User: How does a nanobody grip a surface that mixes exposed hydrophobic side chains with charges and bare backbone groups? The target is a 4Fe-4S dicluster domain-containing protein from a Nitrososphaeria archaeon.

Target sequence: MFNNMVSQFLSMSTWRGVPREIIPWYPTVIDELCNGCQKCFRMCPTKVYEWNEEKSVPIVRDPLKCIVGCSNCANACPTKAIMFPPIEILSSFERF

Starting nanobody: EVQLVESGGGLVQAGGSLRLSCVASGIILSNHGMAWYRQPPGNERDWVATIALDYTFYADSVKGRFTVSRDNAKNTLYLQMNSLEPEDTATYYCWDPRTEIWGQGTLVTVSS

The predicted pose of the binder on its target:
């Protein structure tokens, strides 16, 4: 019983000991603001996005691959179509 | 000493609703990201929902049916469970990642 809980957490992706699955850190795209430049899709180091060829907008396909605390795609977006939660959300999970 | 105490579990028919409570002591809930987990009989604990600040996040299996909330004045976390299915049968736990404290759990049984 106890061993299974520790083993389960060790087999998961974590951020500072917190399971990645429970942390709501990922981009939200406002399609109406997107100009189709593909910058976010091309730059993401962990491939969070998939490209929608028909609508020329990104799809957040793998939100849990988003690096906790990273918002580089929002900063680079020329039309500010990408939103993240405020960074303060992360302090509510920190142990120190 | 930090304690989390769950309540509100019980036996309910499929399609029914329950509201679970988690009363916290030794922490101020509004400063903590909190999670609900569940452990079905004979299985490992599965994540259900998270609340942090004003943000909520749900496992796909419960989206649209479950709502997590809290009452800061009562230092209490809630899980409203609607449209319950037999597959929702589990012991439900609240968890505080910052202190690593688990509650003792409350059993929910959904009969067909």
């Amino acid at each position: 019983m106890f061993n299974n809980m520790v083993s389960q957490f060790l087999s998961m992706s974590t951020w500072r000991g917190v399971p990645r699955e429970i942390i709501p850190w990922y981009p939200t795209v406002i399609d109406e603001l997107c100009n189709g430049c593909q910058k976010c899709f091309r730059m993401c180091p962990t491939k969070v996005y998939e490209w929608n060829e028909e609508k020329s907008v990104p799809i957040v396909r793998d939100p849990l691959k988003c690096i906790v605390g990273c918002s580089n795609c929002a900063n680079a977006c020329p039309t500010k179509a990408i939103m993240f939660p405020p960074i303060e959300i992360l302090s509510s999970f920190e142990r120190f | 000493e930090v304690q989390l105490v769950e309540s509100g579990g019980g036996l309910v028919q499929a399609g029914g609703s329950l509201r679970l409570s988690c009363v916290a002591s030794g922490i101020i809930l509004s400063n903590h990201g909190m999670a609900w987990y569940r452990q079905p009989p004979g299985n490992e604990r599965d994540w259900v929902a998270t609340i942090a600040l004003d943000y909520t996040f749900y496992a796909d299996s419960v989206k649209g049916r479950f709502t997590v909330s809290r009452d800061n004045a009562k230092n209490t976390l809630y899980l409203q469970m609607n449209s319950l299915e037999p597959e929702d049968t589990a012991t439900y736990y609240c968890w505080d990642p910052r202190t690593e404290i688990w509650g003792q759990g409350t059993l929910v049984t959904v009969s067909s």

Expert: It has to cover the greasy patches without stranding polar groups. All structures here, and all gains or losses in affinity, are computed rather than measured. Numbering runs sequentially along each chain, without an antibody scheme, and mutations are always in the nanobody.

User: What about T50S with L53P in CDR2? T50 hydrogen-bonds to the target's I22 backbone and touches I22 and F93; L53 meets target E88 and I89.

Expert: This variant is predicted to bind far more weakly, with no reliable pose. Serine lacks threonine's methyl and proline constrains the loop; either could be responsible.

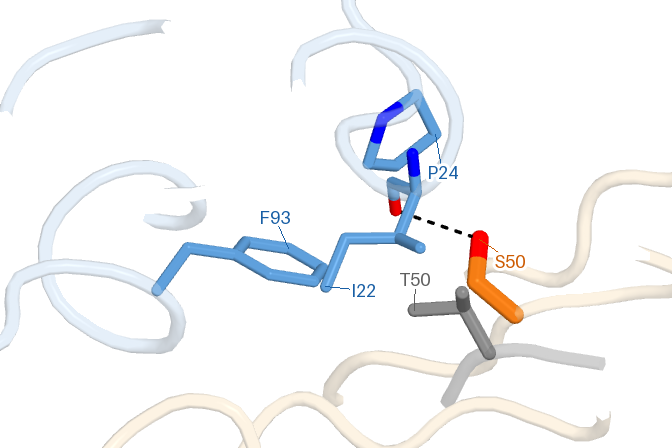
T50S near target I22, P24 and F93, with the old side chain gray, the new one orange and target residues blue. Throughout, dashed lines are the polar contacts of just the one model drawn; the text goes by what most predictions agree on, which may be fewer bonds.

User: And P97D with R98F in CDR3? P97 touches target V18 and makes a backbone hydrogen bond to R95. R98 lies along target S92, F93 and E94, hydrogen-bonding to E94's backbone.

Expert: The pair is expected to reduce affinity sharply. No dependable placement emerges, perhaps because charge arrives beside a valine while arginine's hydrogen-bond donors disappear.

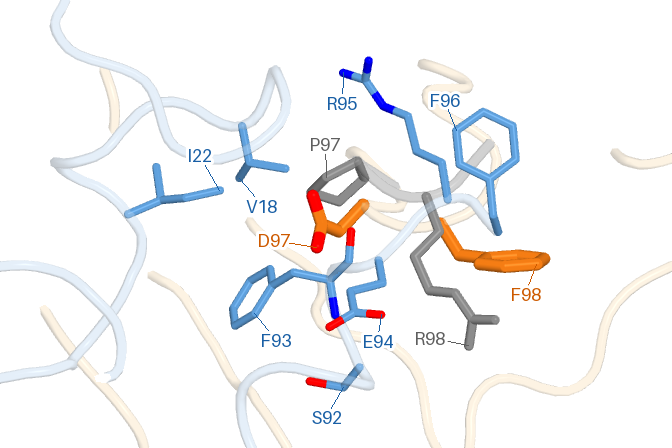
P97D and R98F on the earlier pose, near target V18, F93 and E94.

User: G33Y with R98Y? G33, in CDR1, bonds backbone to backbone with target S92.

Expert: A much weaker binder is expected, its position unresolved. Tyrosine may crowd that close backbone approach, but the mutations cannot be separated here.

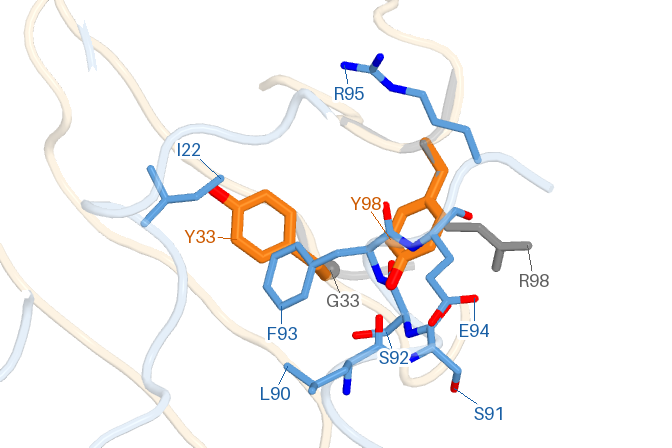
G33Y and R98Y on the earlier pose, near target S92, F93 and E94.

User: What does H32E do? This CDR1 histidine only grazes target S92.

Expert: It is expected to reduce affinity greatly, leaving the pose uncertain. So slight a contact doesn't explain that.

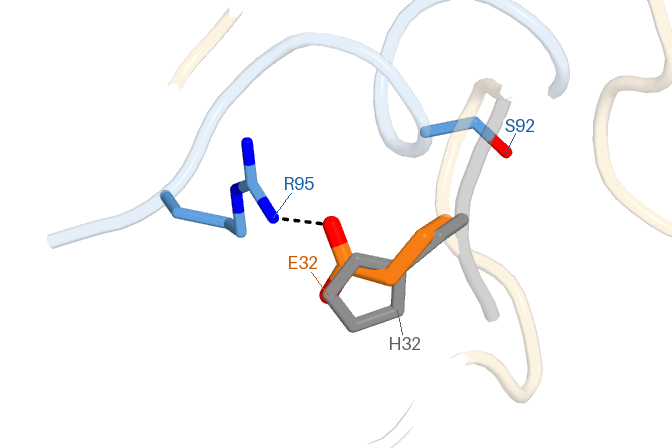
H32E beside target S92 and R95.

User: W95I? The nanobody's W95, in CDR3, rests against target F9, P19 and I22.

Expert: The variant is predicted to bind much more weakly. Isoleucine makes no consistent target contact, and other contacts shift, with nanobody T50 losing its packing against target I22. Spanning this patch probably takes tryptophan's broad ring.

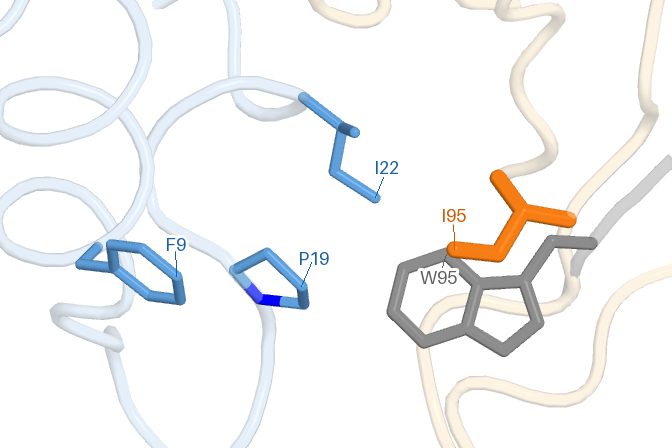
W95I with target F9, P19 and I22.

User: How about R98A, trimming the side chain that runs along target S92 to E94?

Expert: That is expected to be a far weaker binder, without a settled pose. Alanine presumably offers neither the reach nor the hydrogen bond.

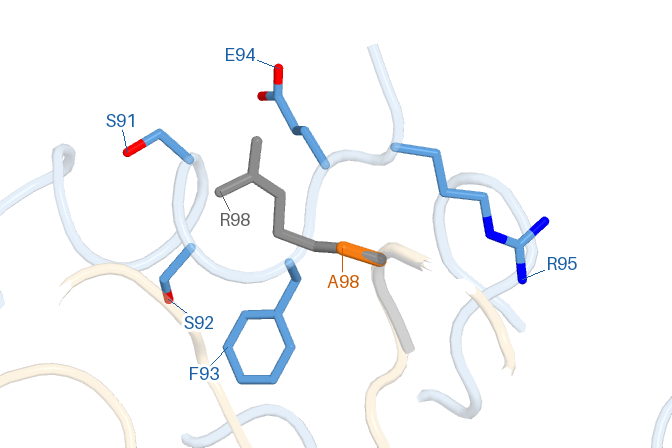
R98A on the earlier pose, near target S92, F93 and E94.

User: And R98Y alone, against that same stretch?

Expert: Binding is predicted to be far weaker, and no convincing complex forms. Bulk apparently cannot replace a flexible chain with a charged, hydrogen-bonding tip.

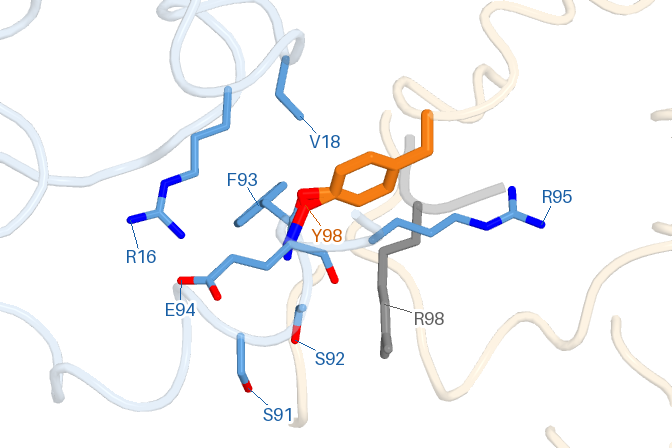
R98Y near target S92, F93, E94 and R95.

User: G33F with L53Y puts rings where the nanobody meets target S92, E88 and I89. What follows?

Expert: A large drop in affinity is expected. The pose is undetermined, and crowding at either position is plausible.

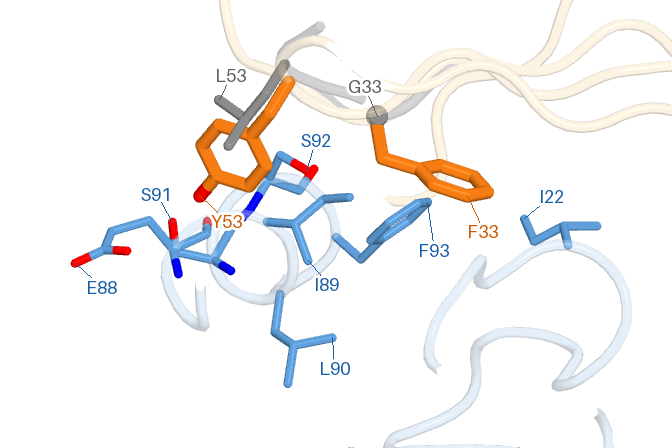
G33F and L53Y on the earlier pose, near target E88, I89 and S92.

User: G33A with L53P, facing those same target residues?

Expert: This variant too is predicted to bind far more weakly, with no trustworthy pose. Even a methyl may be too much at 33, though proline could equally be the cause.

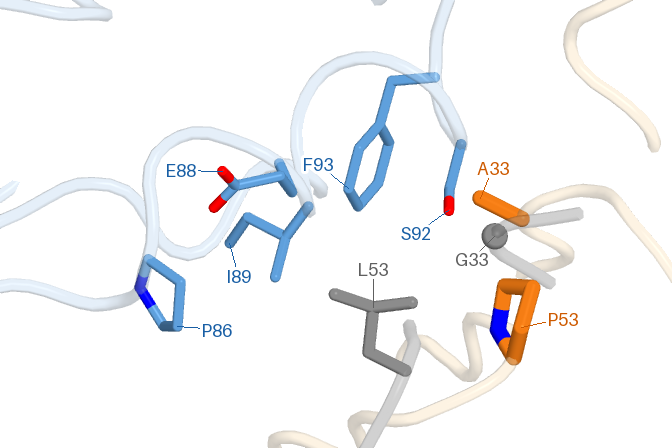
G33A and L53P near target E88, I89 and S92.

User: What about G33T alone, at the backbone bond to target S92?

Expert: It is expected to reduce affinity steeply, and the nanobody finds no clear position. This isolates glycine's role: the backbones probably meet best with no side chain in the way.

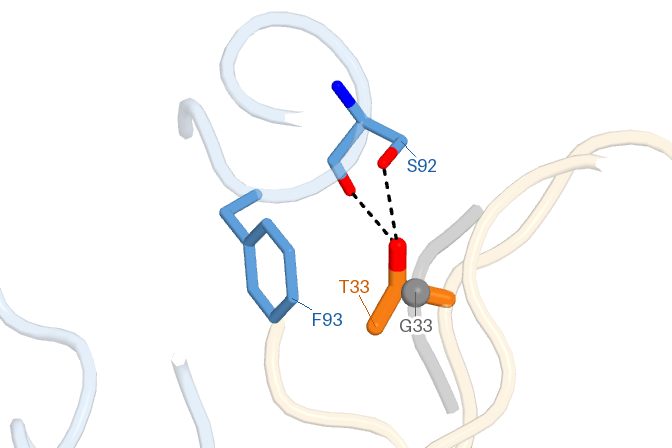
G33T beside target S92 and F93.

User: T50V with L53Y? T50 bonds to the target's I22 backbone, and L53 leans on its E88 and I89.

Expert: Much weaker binding is predicted, with the arrangement unclear. Valine keeps threonine's shape without the hydroxyl, but the larger tyrosine may also matter.

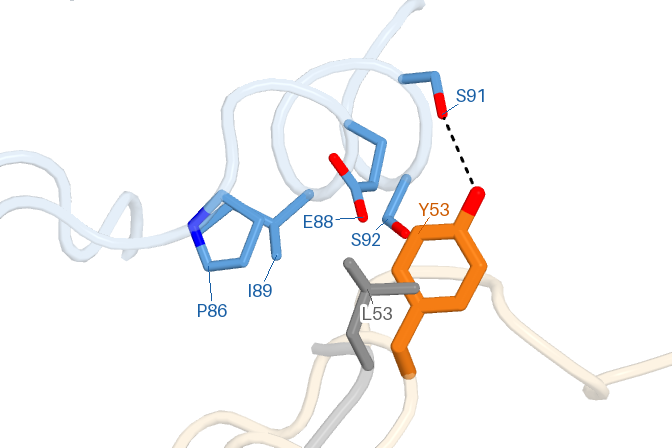
L53Y near target P86, E88 and I89.

User: H32N, at the light contact with target S92?

Expert: The variant is expected to be a much weaker binder. Asparagine still just brushes S92. Nanobody R98, however, gains bonds to the target's S91 and S92 backbones and loses its packing against F93 and E94. Histidine may therefore help position neighbouring loops.

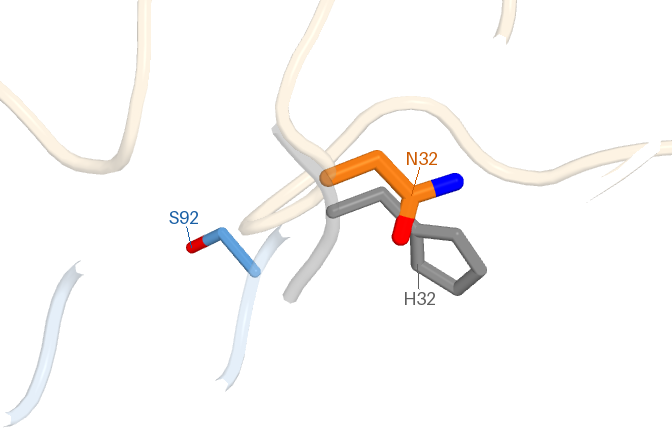
H32N beside target S92.

User: P97I, where proline touches target V18 and bonds to the target's R95?

Expert: It is predicted to bind far more weakly, with no reliable docking geometry. Isoleucine is also hydrophobic, so proline's compact shape or its restraint on CDR3 probably matters.

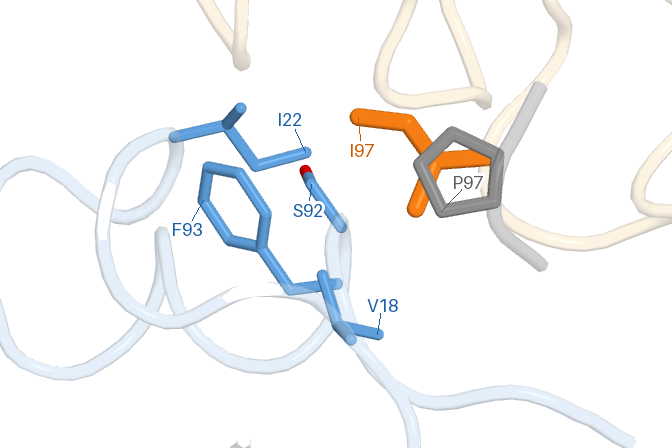
P97I near target V18, I22 and F93.

User: R98W, replacing the arginine that bonds to the target's E94 backbone?

Expert: This mutation is expected to reduce affinity, though less drastically than the other replacements at 98. Tryptophan covers target S92 through R95 and makes a backbone hydrogen bond to R95, but the E94 bond is gone. Its large surface may partly compensate.

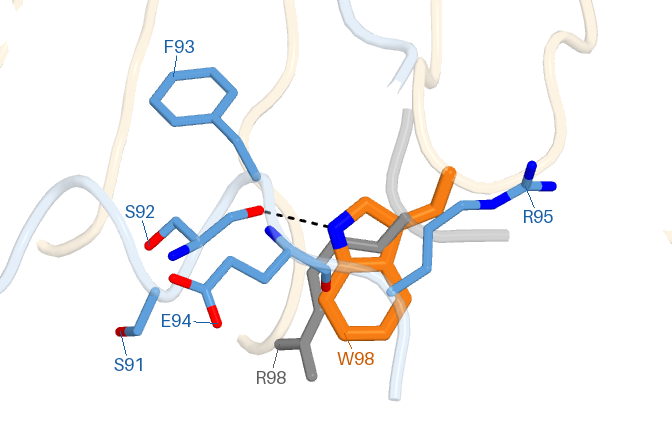
R98W against target S92, F93, E94 and R95.

User: F57P with R98G? F57, in CDR2, contacts target I22, I23, P24, Y26 and L64, while R98 holds target S92 to E94.

Expert: A far weaker binder is expected, with no defined pose. Losing arginine could suffice, so this says little about 57.

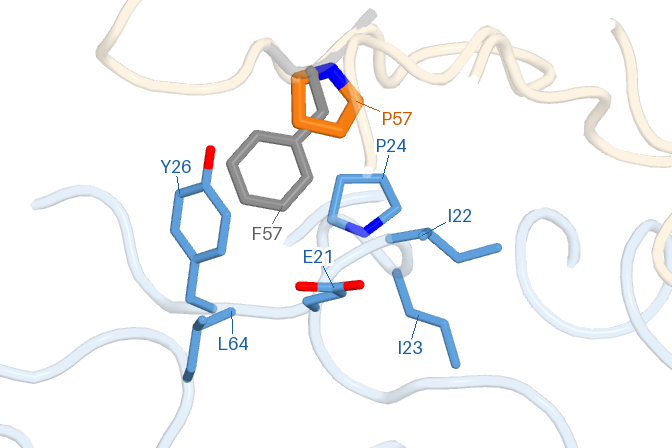
F57P on the earlier pose, near target I22, P24, Y26 and L64.

User: A52V with Y55Q in CDR2? A52 sits against target I89 and F93, and Y55 against target P85, P86 and I89.

Expert: Together they are expected to reduce affinity substantially, and placement becomes doubtful. Valine may overfill a snug space, or glutamine may cover the prolines poorly.

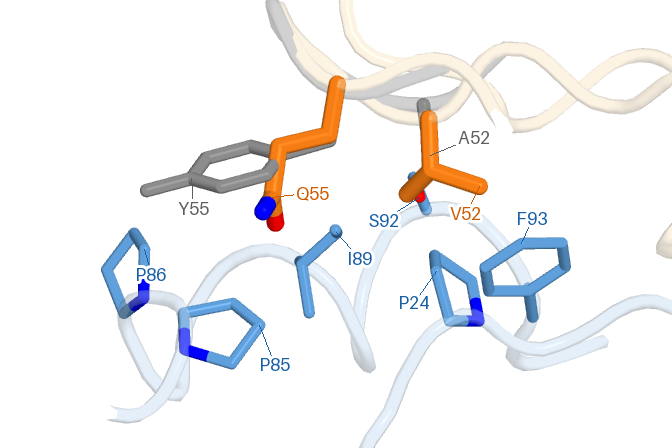
A52V and Y55Q on the earlier pose, near target P85, P86, I89 and F93.

User: F57N, swapping out the ring that spans target I22 to P24, Y26 and L64?

Expert: This variant is predicted to bind more tightly and becomes the working design, replacing the starting sequence. Asparagine retains only the P24 packing but hydrogen-bonds to the target's E21 backbone. Satisfying that polar group seems to outweigh the lost hydrophobic contact.

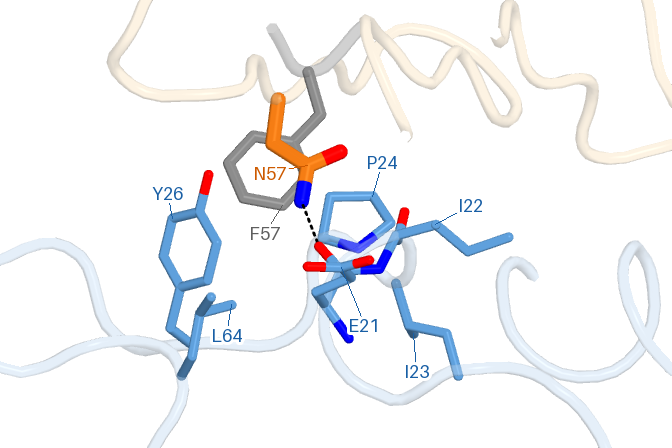
F57N near target E21, I22, P24 and Y26.

User: From there, N57H with E100T? N57 bonds to target E21 and touches P24; E100, in CDR3, forms a salt bridge with target R95.

Expert: The pair is expected to enhance affinity further, and both mutations enter the working design. Histidine keeps the E21 backbone bond, lies against target I22, P24 and Y26, and hydrogen-bonds to Y26. Threonine hardly reaches target R95. A polar ring plausibly combines packing with hydrogen bonding, though neither mutation can be credited alone.

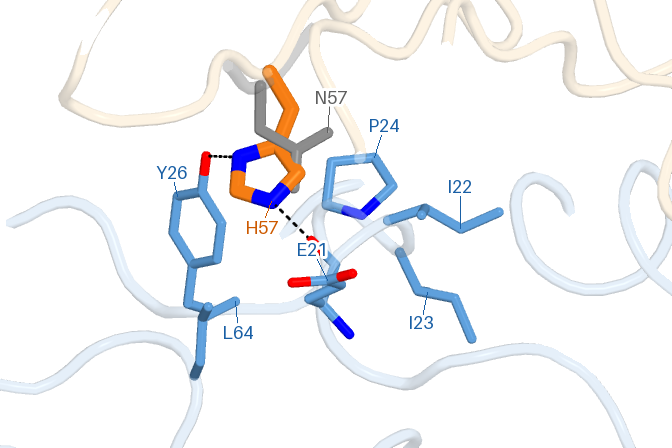
N57H near target E21, I22, P24 and Y26.

User: And R98G on this working design? R98 now touches target F96 as well as S92 to E94, still bonding to E94's backbone.

Expert: It is predicted to bind much more weakly, with no credible pose. Glycine removes the whole side chain and probably loosens the loop, so arginine stays.

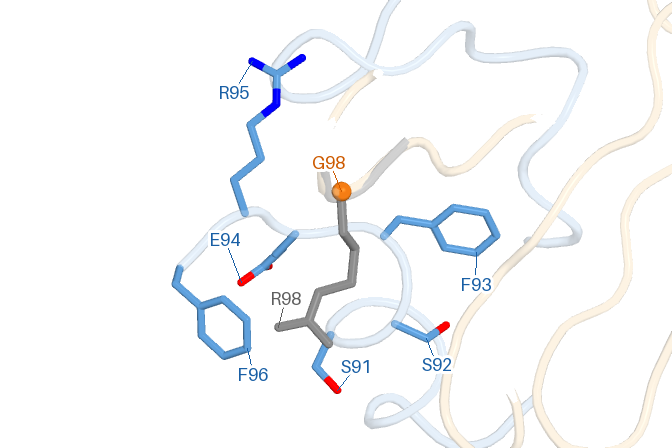
R98G on the earlier pose, near target S92, F93, E94 and F96.

User: Which design is best overall?

Expert: The one carrying F57H and E100T. It is expected to be a much stronger binder than the start, and its interface is modelled with confidence.

Final nanobody: EVQLVESGGGLVQAGGSLRLSCVASGIILSNHGMAWYRQPPGNERDWVATIALDYTHYADSVKGRFTVSRDNAKNTLYLQMNSLEPEDTATYYCWDPRTTIWGQGTLVTVSS

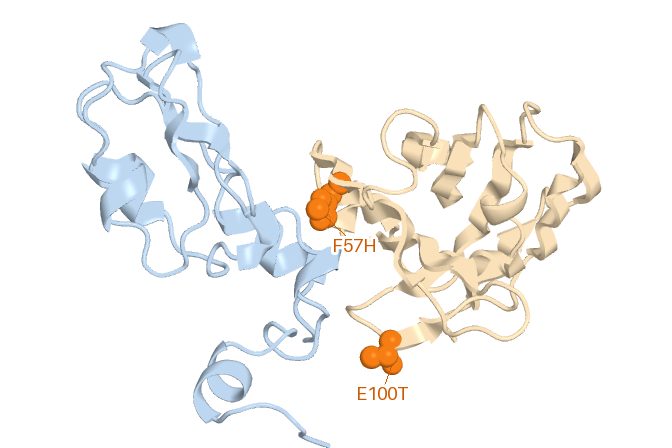
The final complex, with the target pale blue, the nanobody pale orange and side chains that differ from the start as orange spheres.

User: What does this target want from a binder?

Expert: The predictions favor hydrophobic cover around target I22, I89 and F93, edged with hydrogen bonds to the target's backbone. Nanobody Y37, W47, T50 and W95 surround target I22, while A52, L53 and Y55 cover target I89. Single mutations support a broad tryptophan at nanobody 95, proline at 97, glycine at 33, histidine at 32, and arginine at 98 reaching the target's E94 backbone. Position 57 favors a polar side chain that bonds to the target's E21 backbone, with histidine in the best design. The salt bridge from position 100 appears dispensable.

The predictions argue against adding a side chain at 33, shrinking 95, or trading arginine 98 for small or aromatic residues. The small hydroxyl at 50, alanine at 52, leucine at 53 and aromatic ring at 55 are also best kept, although that evidence comes only from paired mutations.